Nanobody design against PutR

PutR is a transcriptional activator of the proline utilization genes putA and putP in Gammaproteobacteria. The site in question comprises a helix, the loop that follows it and an adjoining strand. No experiments underlie this review: all structures are models, and every statement about binding comes from calculation.

Target sequence, possibly a single domain: MRRLERDGFITGYVALADAALLNANTVAFIQVLLTNTSTENLRAFNREMRALAEVESCHMVAGGFDYLIKIRCADMQHYQRFLGEKLAAIPLVAQTHTYVVIEEVKSETAIPLDNVPR

Starting nanobody: QVQLQESGGGTVQPGGSLKLSCSAAPEPGYRILGIGWFRQAPGQEREFVAGIRWSGGRAYYADSVKGRFTISRDNAMNAVYLQMNSVKAEDTAVYYCAAKVTETDRGFLGFERYWGQGTQVTVSS

In silico complex, binder last:
């Protein structure tokens, strides 16, 4: 363990938590399209996403939209406030499309070692 | 629905200053999420310039104008101002005000963007 940390293979540790016990029951994925994708606008949007506590992950993607965002909120009312006040109100955001999660069938943060080539 | 009125366009020398204004009049039952400025030069696509998120008043700028332009607002008047300093020839364009609007007193269901008629800014020596 200490050798893997010293050599940079292990960058940290996480605890797995029950979201319902933490009062964090609403998960959604949001597709975001920006008004334009200049390098500077992408950087500005990235800074905004890093600062929002509701954003669990944010990935810039190639395709018909620019970002796929996973958010976690306490409930649907919290989600609606987040979407309207914090995300859609950002001037760079041209469109959003939301997929509310009904069930998390599999959601893992660990890298499966059995799938890593030897 | 919202009515937008731009003003303040005109001709200015390089290095000079100009102030644009935009007022918004949303119909009853609607509220403003944010107001911003876009511009379009002949033969070019419309590009973002600056904007204000209404909640919290956070300002956003395109890198091409950062440090030269300042956006500000008047919440009581639903108005936004763009102070353009140190203008350059490449700032010549039609400047459009844009507002994002949503329904009042309902859960967020989405927004609509409305555009003003545009105001010409010309930078010439």

Numbering is sequential along each chain, without an antibody scheme. At the start, the binder's CDR3 lay against the target's helix and loop from Q80 to A94, while CDR1, CDR2 and framework residues met the loop around target A89 and P91. Each variant was compared with the parent, the best design up to that point, and all substitutions were in the binder.

The first variant, L109R, replaced a CDR3 leucine that had no steady contact with the target. Predicted binding was essentially unchanged. The arginine only grazed target Q80, apparently finding little use for its charge.

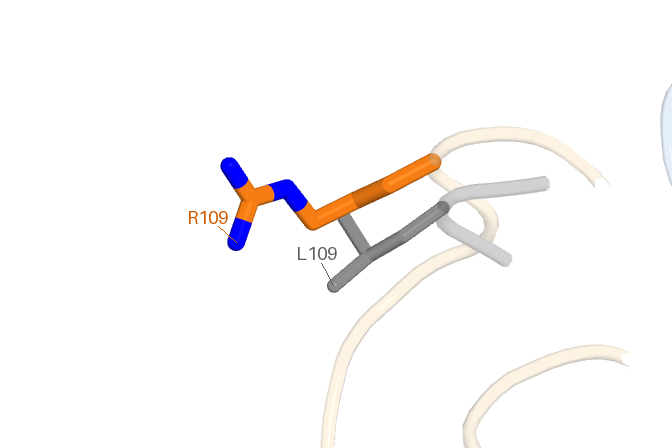
L109R, with the old side chain in gray and the new one in orange; target residues, blue in these close-ups, are too distant to appear here. Here and below, any dashes link polar atoms that lie close in one sampled model; a bond that most other predictions lack is treated as absent in the text.

F108Y/F111Y added hydroxyls to two CDR3 rings. F108 had rested against target Q80, L83, G84 and A88, and F111 against A88 and A94. The variant scored below the parent and could not be placed with confidence. A hydroxyl may be costly to bury on this largely nonpolar surface, though either substitution could have been responsible.

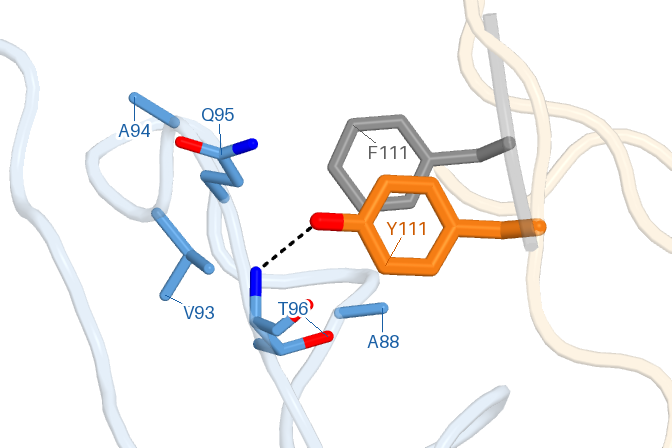
F111Y beside target A88 and V93 to T96.

G110D/E112Q changed two CDR3 residues, neither in regular contact with the target. Predicted binding improved, and this became the parent. The pose shifted: D110 lay along target T96, H97 and T98, hydrogen bonding to the side chain and backbone of T98, while Q112 met Q95. Polar contacts with the strand probably helped, although the two substitutions were not separated.

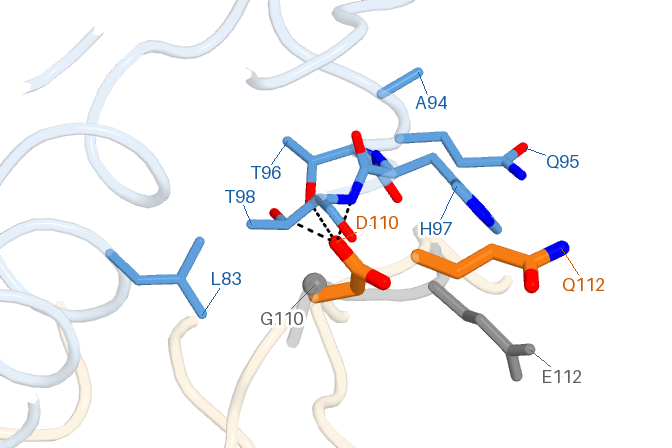
G110D/E112Q near target L83 and A94 to T98, with the old binder superimposed on the new pose.

S55H/K100M combined changes in CDR2 and CDR3. S55 had brushed target E85, and K100 had hydrogen bonded to the backbone of target A88, I90 and V93. The calculation strongly disfavored the pair. H55 made no lasting contact, and M100 touched A88 without any of the lysine's bonds. Their loss is the likelier cause, since methionine has no amine to offer the carbonyls at the helix end.

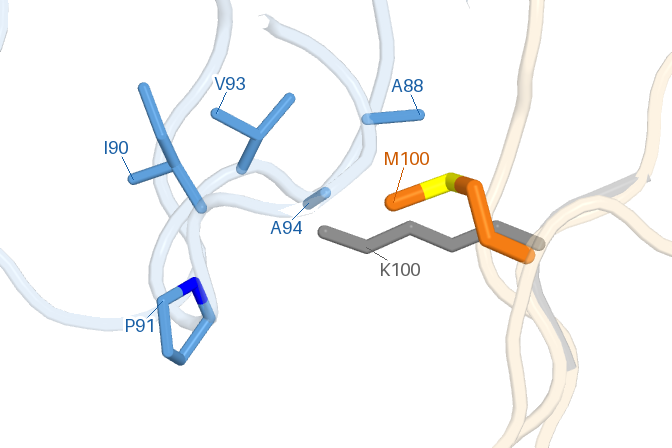
K100M beside target A88, I90, P91, V93 and A94.

Y60G/D110Y removed a CDR2 ring resting on target A89 and replaced the aspartate bonded to target T98. Predicted binding was reduced. G60 lost contact, and Y110 retained only H97. Lost packing and lost hydrogen bonds could both have contributed.

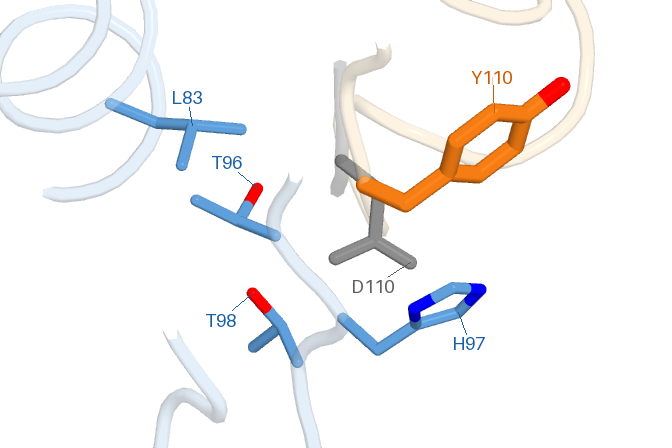
D110Y near target L83 and T96 to T98.

D105Y altered a CDR3 residue that stayed clear of the target. It scored below the parent. The tyrosine also stayed clear, so the contacts do not explain the decline.

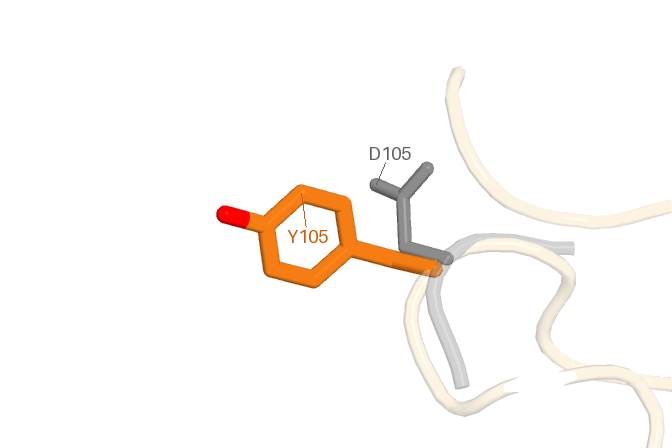
D105Y, with no target residue near enough to show.

G34F put a ring on a CDR1 glycine that had no stable target contact. The calculation favored it, and it was carried forward with G110D/E112Q. F34 settled against target A88 and A89, and neighboring L33 reached target L83. The ring probably filled empty space over the two alanines, whose small side chains leave an accessible nonpolar surface.

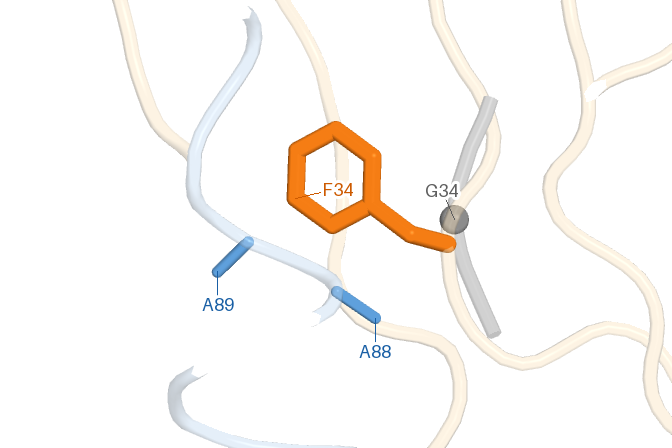
G34F beside target A88 and A89.

F111L/Q112N shortened two CDR3 side chains. By now F111 contacted target L83, L87, A88 and V93 to T96, with its backbone hydrogen bonded to T96, and Q112 lay against target Q95. Predicted binding was about the same, and the parent was kept. L111 preserved the backbone bonds and contacts with L83, A88 and T96, while N112 hydrogen bonded to Q95. Either leucine was sufficient or the new bond offset its reduced packing.

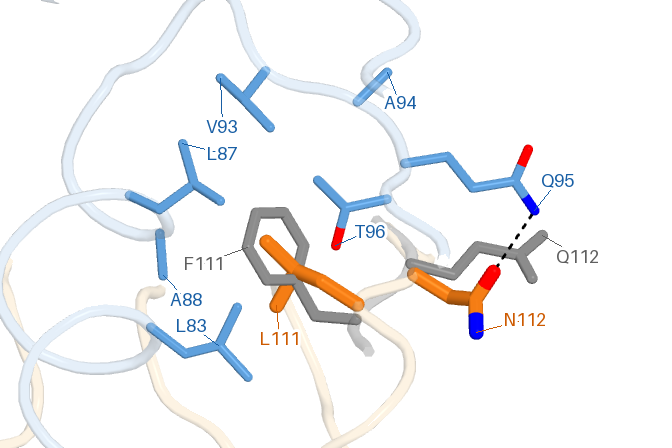
F111L/Q112N near target L83, L87, A88 and V93 to T96.

K100Y exchanged the lysine bonded to the backbone of target A88, I90 and V93 for an aromatic residue. It scored far below the parent, with no reliable pose. This single substitution showed that the position mattered to the prediction, presumably because a rigid, neutral ring cannot reach several carbonyls as a flexible, charged amine can.

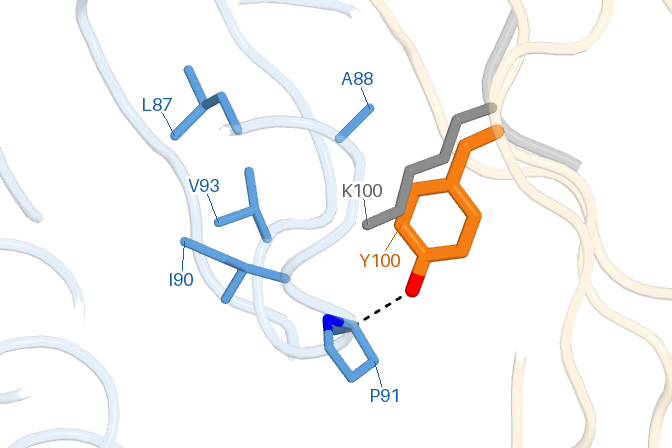
K100Y near target L87, A88, I90, P91 and V93.

F34S/I35M changed the CDR1 ring covering target A88 and A89, along with a neighbor that made no steady contact. Predicted binding fell sharply. The pose shifted, S34 met target P91, and M35 remained out of contact. Losing the ring's packing fits the G34F result, but M35 may also have disturbed the loop.

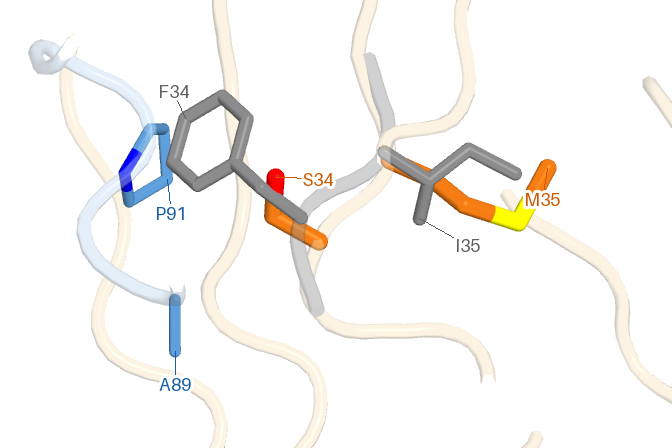
F34S/I35M near target A89 and P91, with the old binder superimposed on the new pose.

K100W/F108N replaced the backbone-binding lysine and a phenylalanine then touching target Q80. The pair was heavily disfavored by the calculation. W100 lay against target P91 and kept a hydrogen bond only to the V93 backbone, while N108 skimmed Q80 and L83. Tryptophan seems a poor stand-in for the amine, though the smaller residue at 108 may share the blame.

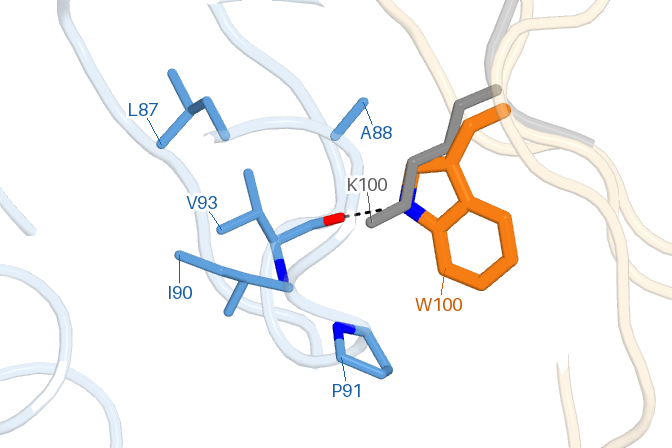
K100W near target L87, A88, I90, P91 and V93.

D110L/F111Y changed the aspartate lying along target T96 and H97 and the ring seated between the target's helix and strand. The variant scored far below the parent, and its placement was uncertain. Removing a polar group by the strand or adding one in the nonpolar groove could each account for this.

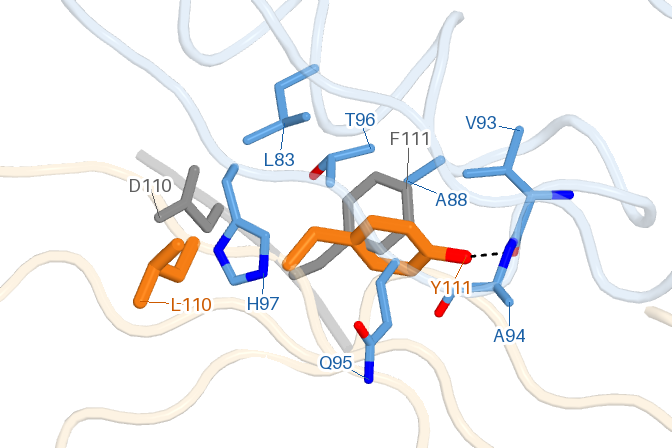
D110L/F111Y near target L83, A88 and V93 to H97.

L109G/R113L trimmed two CDR3 residues. The L109 backbone had hydrogen bonded to target Y79 and T98. R113 had bonded to target T35 and paired backbone to backbone with A94. Predicted binding was improved, and both substitutions joined the parent. G109 only brushed target Q80 and L83, and L113 kept the A94 pairing. Binder F108 gained target T98, while framework F38 and R46 reached target T35 and N36. Glycine's flexibility or the removal of the long arginine may have let the binder settle differently.

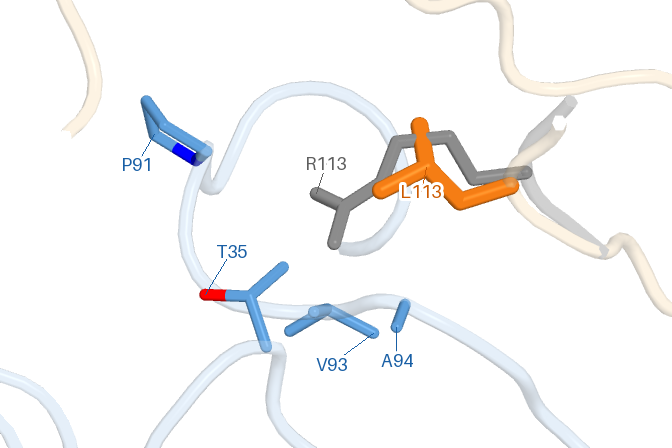
R113L near target T35, P91, V93 and A94.

Y60K/D110G replaced the tyrosine on target A89 and the aspartate now hydrogen bonded to target T96 and T98. This scored below the parent. K60 bonded to the A89 backbone and touched P91, but G110 made only glancing contacts. The lysine's new bond apparently did not make up for the side chains removed.

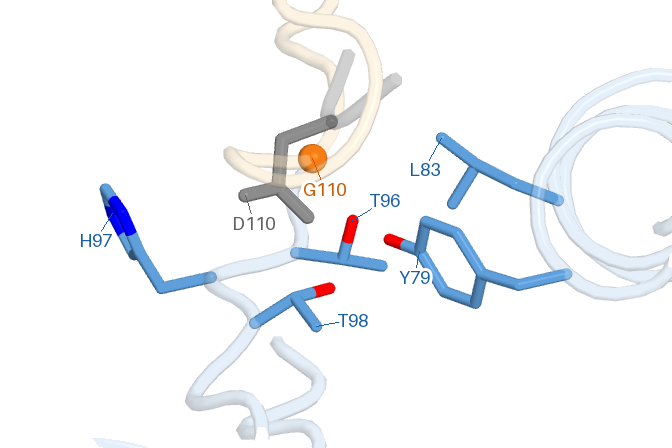
D110G near target Y79, L83 and T96 to T98.

D110Y/F111I changed the same aspartate and the ring contacting target L87, A88, V93 and T96. Predicted binding was reduced. I111 kept those contacts and its backbone bonds and added L83, whereas Y110 barely reached L83 and T96. That points to the lost aspartate bonds, without isolating them.

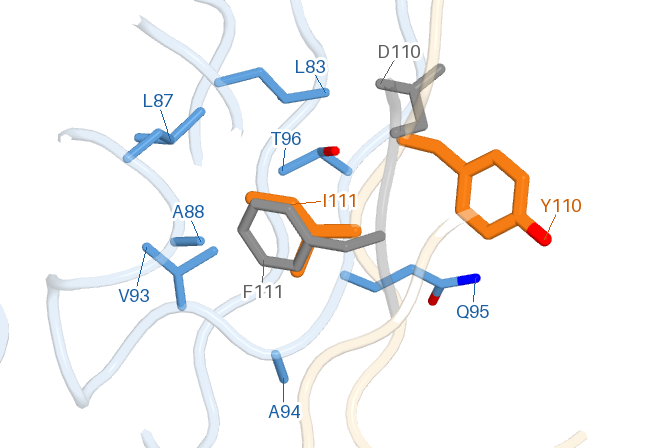
D110Y/F111I near target L83, L87, A88 and V93 to T96.

K100R/F111A replaced the lysine bonded to the backbone of target A88, I90 and V93, and the ring in the adjacent groove. The result was far below the parent in the calculation. R100 kept those bonds and added the P91 backbone, while A111 retained its backbone bonds to T96 but lost its packing. The emptied groove is a plausible cause, although arginine's bulk may also have hurt.

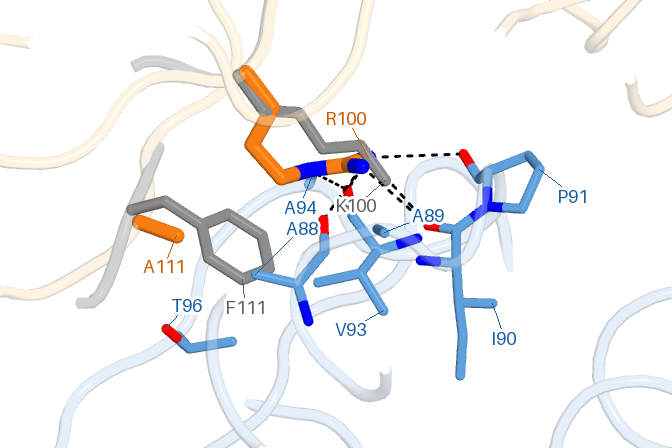
K100R/F111A near target A88 to P91, V93, A94 and T96.

The best design carried G34F/L109G/G110D/E112Q/R113L. It scored far above the starting nanobody, with a confidently predicted interface.

Final sequence: QVQLQESGGGTVQPGGSLKLSCSAAPEPGYRILFIGWFRQAPGQEREFVAGIRWSGGRAYYADSVKGRFTISRDNAMNAVYLQMNSVKAEDTAVYYCAAKVTETDRGFGDFQLYWGQGTQVTVSS

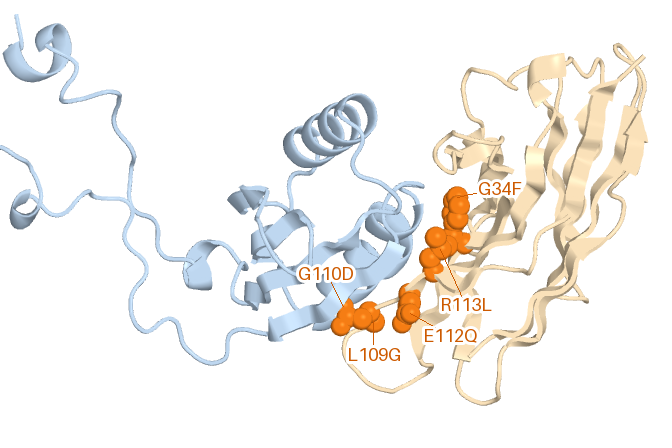
The final complex, with the target in pale blue, the binder in pale orange and side chains that differ from the start as orange spheres.

The predictions favor a binder that anchors the end of the target's helix and runs along the neighboring strand. Lysine at binder position 100 served the backbone of target A88, I90 and V93, and every variant replacing it scored far lower. Position 111 suited a sizable hydrophobic residue against target L87, A88, V93 and T96: phenylalanine was retained, and leucine appeared tolerable. Aspartate at 110 matched target T96 and T98, and the backbones of 111 and 113 paired with target T96 and A94. Phenylalanine at 34 was favored over target A89, beside binder Y60, while F108 covered target M76, T98 and V100. G109, Q112 and L113 were favored only as members of pairs.

The calculations argue against replacing K100, shrinking F34, placing tyrosine or alanine at 111, or giving up the carboxylate at 110, though most of that evidence came from double substitutions.